Recognition of a NeuD-family sugar O-acyltransferase by a helical minibinder

The target is a sugar O-acyltransferase of the sialic acid O-acetyltransferase NeuD family, from Hyphomicrobiales. The sequence used here may represent a single domain of the protein. The site consists mainly of a short helix and the loop leading into it, where nonpolar side chains lie among charged ones.

Target sequence: MKTPLLILGCGGHGRVVADAALDCGYEEIAFLDDRYDALPGPVPFPVLGAMKMMSALVDRWPTAIVAIGDGRRRLALFHDLKRAGYATPSIVHPSAVISRGARLGEGVFIAAGAIINTGAKIADAVIVNTGARIDHDCEIGDGTHIAPGVTLSGAVIVGATSWIGTGSSVKQDIRIGDDVTIGVGAAVVKHIPNPGTYVGVPARRQDKRKDGRA

Starting binder, 71 residues: SKEEIVLSFLYGLEAEGLDKDDAYDKLARKFFKETQSVEKVQKLEKVFEASTEEDFFDRMEEALRDIFAED

Modelled complex:
Amino acid sequence: MKTPLLILGCGGHGRVVADAALDCGYEEIAFLDDRYDALPGPVPFPVLGAMKMMSALVDRWPTAIVAIGDGRRRLALFHDLKRAGYATPSIVHPSAVISRGARLGEGVFIAAGAIINTGAKIADAVIVNTGARIDHDCEIGDGTHIAPGVTLSGAVIVGATSWIGTGSSVKQDIRIGDDVTIGVGAAVVKHIPNPGTYVGVPARRQDKRKDGRA
Amino acid sequence: SKEEIVLSFLYGLEAEGLDKDDAYDKLARKFFKETQSVEKVQKLEKVFEASTEEDFFDRMEEALRDIFAED
Repeated sequence: MKTPLLILGCGGHGRVVADAALDCGYEEIAFLDDRYDALPGPVPFPVLGAMKMMSALVDRWPTAIVAIGDGRRRLALFHDLKRAGYATPSIVHPSAVISRGARLGEGVFIAAGAIINTGAKIADAVIVNTGARIDHDCEIGDGTHIAPGVTLSGAVIVGATSWIGTGSSVKQDIRIGDDVTIGVGAAVVKHIPNPGTYVGVPARRQDKRKDGRA
Repeated sequence: SKEEIVLSFLYGLEAEGLDKDDAYDKLARKFFKETQSVEKVQKLEKVFEASTEEDFFDRMEEALRDIFAED
């Protein structure tokens, strides 16, 4: 029987993580969310208060995972949990296929239908979302989000706290740095070392237009 | 009493010279252990968020007395 699980974040992703946790055999689940006073809708388990409640709860809820979409915030909360003495296991949906040659860090969420091939190294607090495919020898940095339906070809390296957008594809041997956002459906065919948002086929840095005039 | 236990714990944290964040983390854990009440911890947390480094210990003492007096 698994220990009681505390999930930090009760939005859409938090509910996805809760469902996966049930499928993994967790039975007692609760949420923390800074919106606990004014939730936008019903959630399947109790919301015990704001994130700061973690300071009080570790003896009753010894296991926790962060289900916040923003990578920097997720990684910061992950470190707060570790400092407060929580166990931070990874949660892997039973339908995910993870090669025996892959390595996962702590606090990782692997969603339904995800595939992670041999030699892949997934760091801490990473989200590998629904149906994402991470091929051989990829490396994914702390707090990065690999959104639904993403395909990373072989030996792709993604830095920390990046967001690889839904349905995008990355050519083999590409290196993507920290704090990079890849747009929905983009095709990454060149290295992206610098932070910023990159969109399109092929992916190019999005021009912010400094004053935003239409 | 549980009130006396938690107040003694608070006074010990003050004597250690902890800043408010470190002191609150220890106090909140002890307080939940004694009360087993998420609702009471939520009340305490709101007082913590409103506190400053200067008034933290006074505000925690007042909050604890108020919370335990509600019985």

Every structure described here comes from a model, and every effect on binding is computed from those structures rather than measured.

The starting binder presents its second and third helices to the site. On helix 2, binder D25 forms a salt bridge with target K52 and a hydrogen bond with target S55, while binder R29 lies against target V58 and pairs with target D59. Binder A28 sits on target S55 and A56, and binder F32 covers target A56, L57 and R60. On helix 3, binder V38, V41 and Q42 together meet target L48, M53 and A56. Binder Y24, E45 and F48 gather around target K52.

Each step edits the baseline, meaning the best design so far, and is compared with it. All edits are in the binder.

1. Swapping in Q42R is predicted to make the design a stronger binder. The original glutamine, on helix 3, touches target M53 and hydrogen-bonds to the backbone of target L48. The arginine keeps that bond, adds one to the backbone of target V47 and lies against target Y36. Its long reach and flat, hydrogen-donating end probably suit a loop that offers backbone carbonyls near an aromatic ring. Q42R enters the baseline.

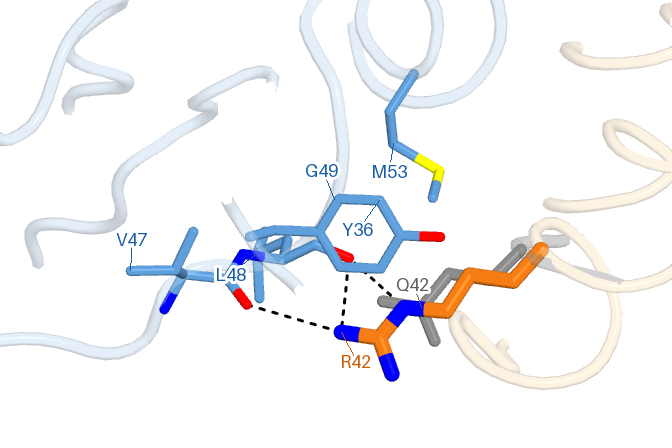
The Q42R edit, with the old side chain in gray, the new one in orange and target Y36, V47, L48, G49 and M53 in blue. Here and below, any dashes link polar atoms that lie close in one sampled model; the text goes by what most predictions agree on, which may be fewer bonds.

2. For the variant with A28L and R29H, computed binding strength seems lower than for the baseline. The binder settles into a different pose. Its residue 28 moves from target S55 and A56 to target L48 and M53, and its residue 29 leaves target V58 and D59 for target Y36 and the V47 backbone. Leucine may be too large for the alanine's place, and histidine is a poor substitute in a salt bridge, but the two effects cannot be separated. Neither edit is kept.

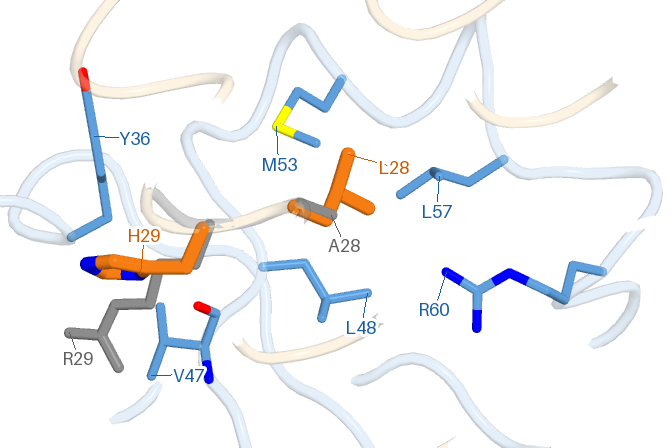
A28L and R29H, with the old binder laid onto the new pose, near target Y36, V47, L48 and M53.

3. The F48Y variant is expected to associate with the target about as readily as the baseline. Either ring, projecting from helix 3, rests against target K52. The added hydroxyl finds no evident partner, which suggests that the ring is what counts. The baseline keeps F48.

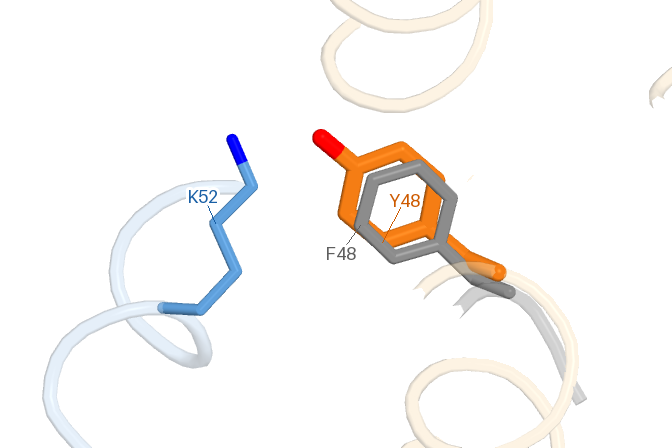
F48Y beside target K52.

4. Together, R29I and E45I render the binder far less sticky toward the target in the prediction. No reliable bound arrangement emerges, so the new contacts are unknown. Isoleucine cannot reproduce the arginine's salt bridge to target D59, and its branched shape may fit target K52 less well than the flexible glutamate does. Either edit could be responsible, and both are dropped.

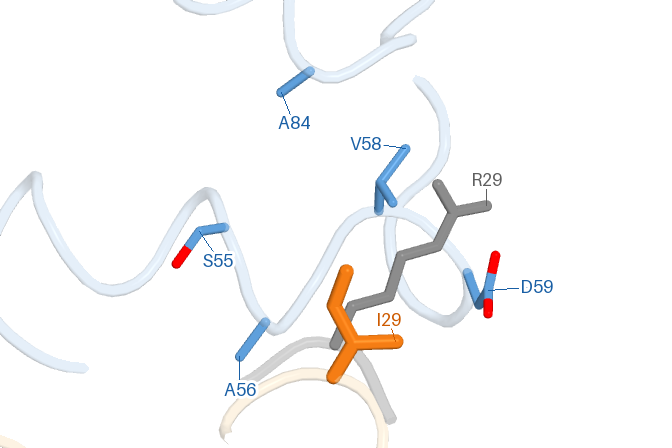
R29I with target S55, A56, V58, D59 and A84.

5. After E45W, modelled binding to the target appears greatly reduced. The glutamate touches only target K52, whereas the tryptophan spreads across target Y36, A50, K52 and M53. Nearby, binder R42 loses its hydrogen bond to the backbone of target V47. The bulky ring may disturb the fit along the loop, although the contacts do not clearly account for so large a loss. Broader contact alone is no guarantee of a better design, and the edit is discarded.

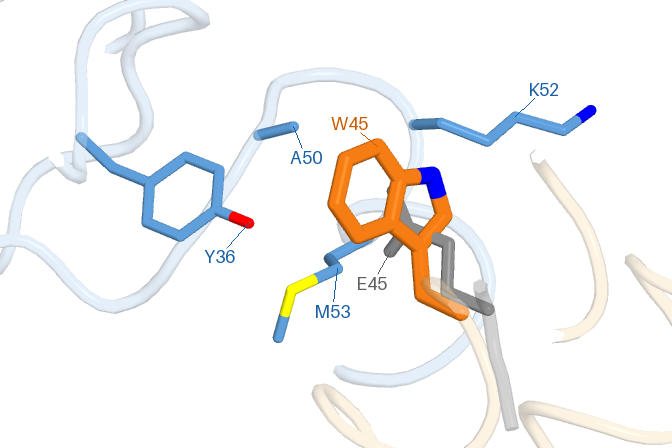
E45W among target Y36, A50, K52 and M53.

6. Introducing D25S is predicted to leave a much weaker binder. The aspartate on helix 2 engages target K52 by charge and target S55 by a hydrogen bond, but the serine variant cannot be placed on the target with confidence. Serine is shorter and neutral, so loss of the salt bridge is a plausible cause. The baseline retains D25.

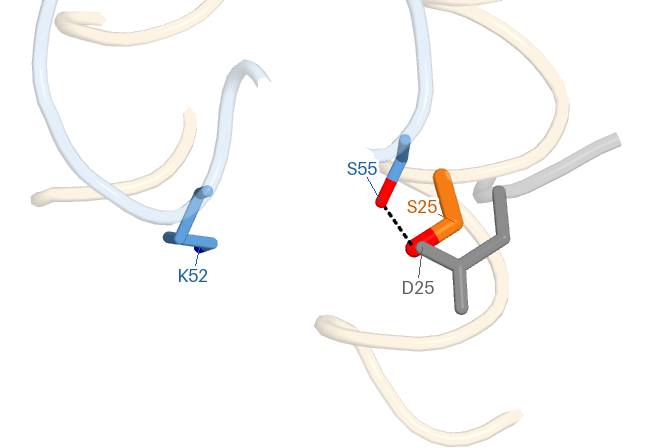
D25S with target K52 and S55.

7. With D25N, computed binding strength falls far below that of the baseline. Again the model finds no dependable pose. Asparagine is nearly the size of aspartate and could in principle still hydrogen-bond to target S55, but it has no charge to pair with target K52. This close comparison points to the negative charge as the important property. The edit is not kept.

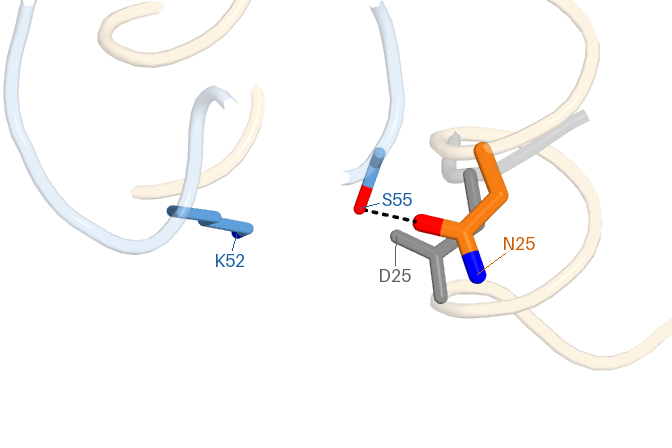
D25N with target K52 and S55.

8. The variant carrying A28V and F32Y is expected to associate far less readily than the baseline. The original residues lie one turn apart on helix 2 and share target A56, with the phenylalanine also reaching target L57 and R60. The variant's placement is too uncertain to show new contacts. Valine may crowd the target helix, or the tyrosine hydroxyl may be unwelcome where the plain ring fits. Both edits are set aside.

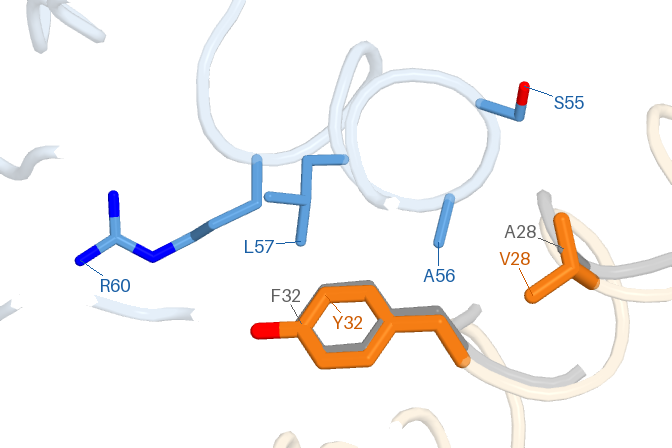
A28V and F32Y with target S55, A56, L57 and R60.

9. Combining F32Y with R42M makes the modelled binder much less inclined to stick to the target. No trustworthy complex results. Methionine cannot donate the hydrogen bonds that the arginine makes to the backbone of target V47 and L48. F32Y now appears in two large losses, which casts suspicion on it, but each time a second edit could be the cause. The baseline is unchanged.

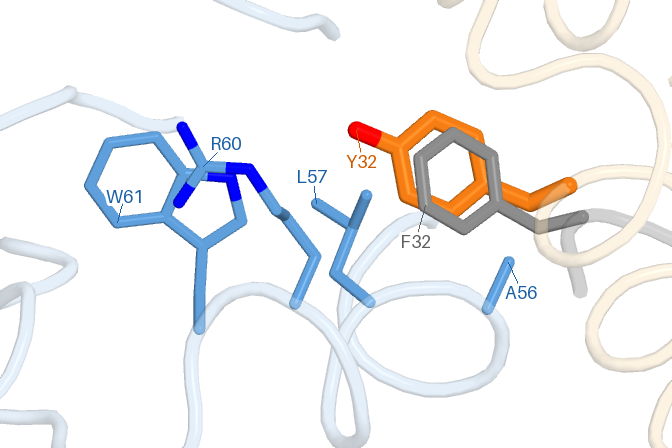
F32Y with target A56, L57, R60 and W61.

10. After Y24F and E45Y, predicted binding to the target appears improved. Binder residue 24 stays against target K52 without its hydroxyl, while the new tyrosine at 45 extends from target K52 to A50 and M53. Binder D21 gains a salt bridge and a backbone hydrogen bond to target K52. Binder R42 picks up target G49 and gives up its bond to target V47, so loss of that bond is unlikely to explain step 5 alone. Tyrosine may fill this space more comfortably than tryptophan, though the gain cannot be assigned to either edit separately. Both join Q42R in the baseline.

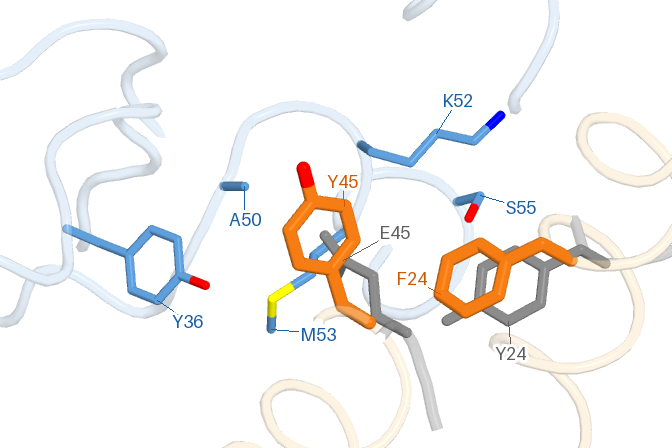
Y24F and E45Y with target Y36, A50, K52, M53 and S55.

11. Swapping F48Y into this baseline is predicted to leave an about equally good binder. As in step 3, both rings lean on target K52. Binder D21 loses its salt bridge to that lysine at little apparent cost, suggesting that this pairing is secondary. The baseline keeps F48.

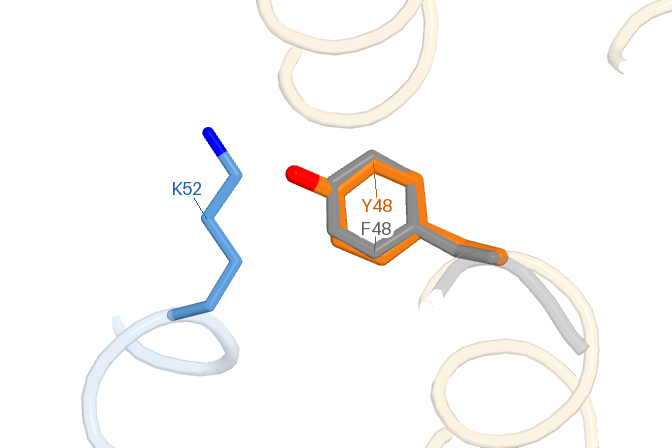
F48Y and target K52.

12. For the D25L variant, modelled binding strength is far lower than for the baseline. Leucine still touches target S55 but forms neither the hydrogen bond to it nor the salt bridge to target K52. Binder D21 and F24 lose their interactions with K52 as well, and a new salt bridge from binder D22 to target R83 does not compensate. The aspartate may therefore help hold the lysine where neighboring binder residues can reach it. The edit is dropped.

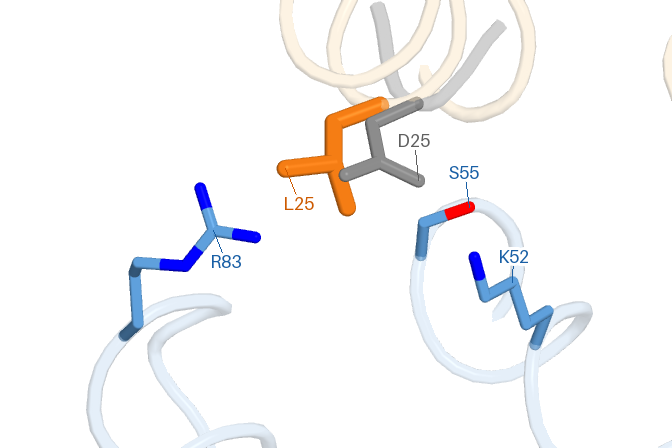
D25L with target K52, S55 and R83.

13. The Y45D variant is expected to associate much less readily than the baseline. The tyrosine covers target A50, K52 and M53, whereas the aspartate variant has no well-defined bound position. An acid near a lysine might look attractive, but this short, strongly hydrated side chain probably cannot replace a ring lying on nonpolar atoms. Binder Y45 stays.

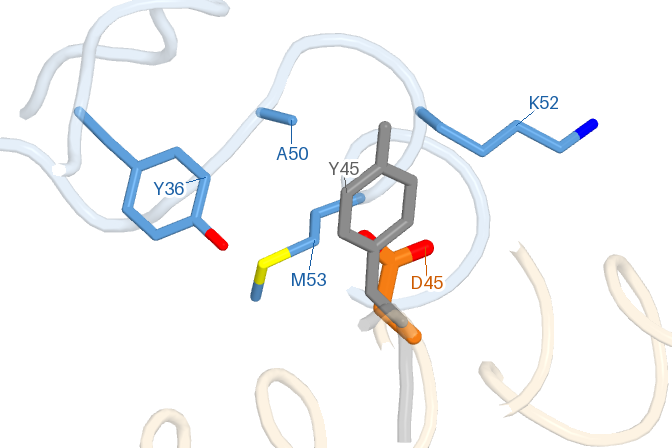
Y45D with target Y36, A50, K52 and M53.

14. D25Q renders the binder far less sticky toward the target, according to the prediction. Glutamine remains against target S55 but lacks the aspartate's hydrogen bond there and its salt bridge to target K52. The lysine also loses its contact with binder F24 and its backbone hydrogen bond with binder D21. Small, amide and hydrophobic replacements have all fared poorly at binder position 25, and the missing charge is their common feature. The baseline stands.

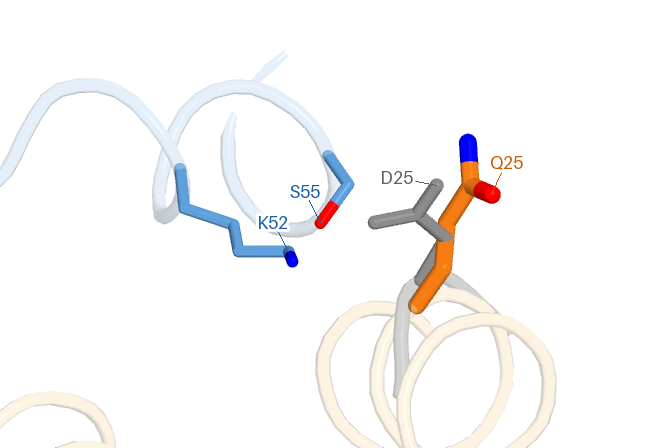
D25Q with target K52 and S55.

15. After F24W and R29K, computed binding to the target appears essentially unchanged. The tryptophan keeps the contact with target K52 and adds a hydrogen bond to its backbone. The lysine at binder position 29 only grazes target S55, A56, V58 and D59, giving up the arginine's packing and salt bridge, and binder D21 loses its bonds to target K52. A gain may offset these losses, or each edit may matter little. Neither is carried forward.

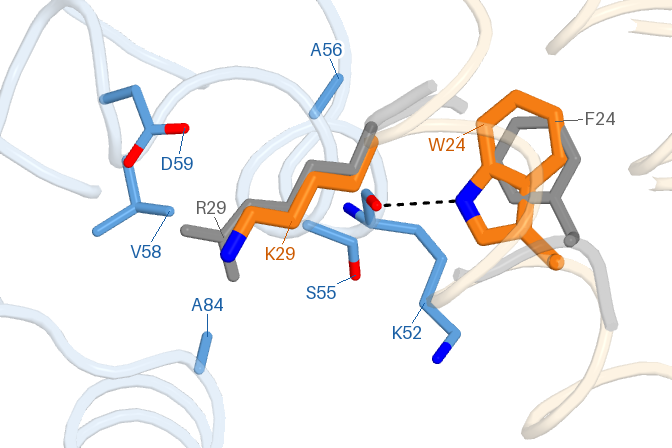
F24W and R29K with target K52, S55, A56, V58 and D59.

16. Swapping in A28S is predicted to give a stronger binder. Serine, like the alanine it replaces, sits against target A56, and no new hydrogen bond appears, so the contacts do not explain the gain. One possibility is that serine is small enough for the close approach of the helices while better suiting the polar surroundings near target S55. A28S is kept.

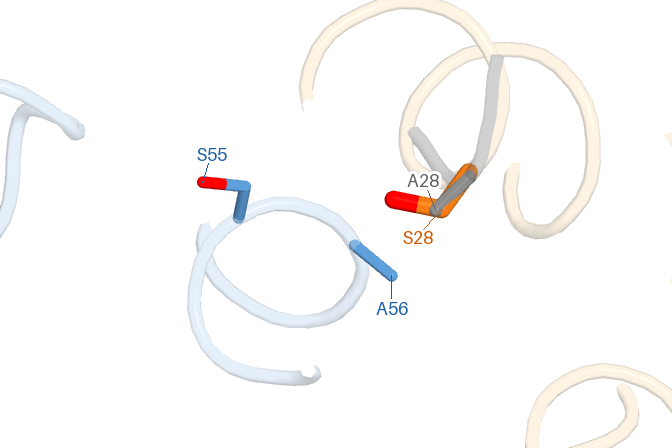
A28S with target S55 and A56.

The best design overall carries Y24F, A28S, Q42R and E45Y. It is predicted to bind far better than the starting design, and its interface is modelled with confidence.

Final sequence: SKEEIVLSFLYGLEAEGLDKDDAFDKLSRKFFKETQSVEKVRKLYKVFEASTEEDFFDRMEEALRDIFAED

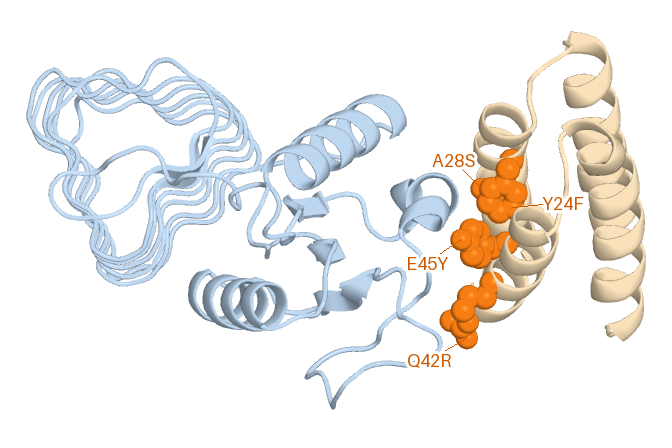
The whole final complex, with the target in pale blue, the binder in pale orange and the side chains changed by Y24F, A28S, Q42R and E45Y as orange spheres.

The predictions favor a binder organized around target K52, answering its charged tip with a carboxylate and flanking the residue with aromatic rings. The clearest preference is for aspartate at binder position 25. The favored rings are phenylalanine at binder position 24 and tyrosine at 45, supported as a pair, with either phenylalanine or tyrosine at 48. Binder D21 also reaches the lysine, but its salt bridge seems dispensable.

Along the target loop, the predictions favor arginine at binder position 42, which bonds to the backbone of target L48 and lies against target Y36. Binder V38 and V41 supply nonpolar contact and binder K46 pairs with target D37, although no edit tests these positions. Along the target helix, the preferred arrangement is a small residue at binder position 28, with serine ahead of alanine, alongside arginine at 29 and phenylalanine at 32.

The predictions argue most directly against neutral replacements at binder position 25 and against aspartate or tryptophan at 45. With less certainty, because these edits come in pairs, they also discourage valine or leucine at 28, histidine or isoleucine at 29, tyrosine at 32, methionine at 42 and isoleucine at 45.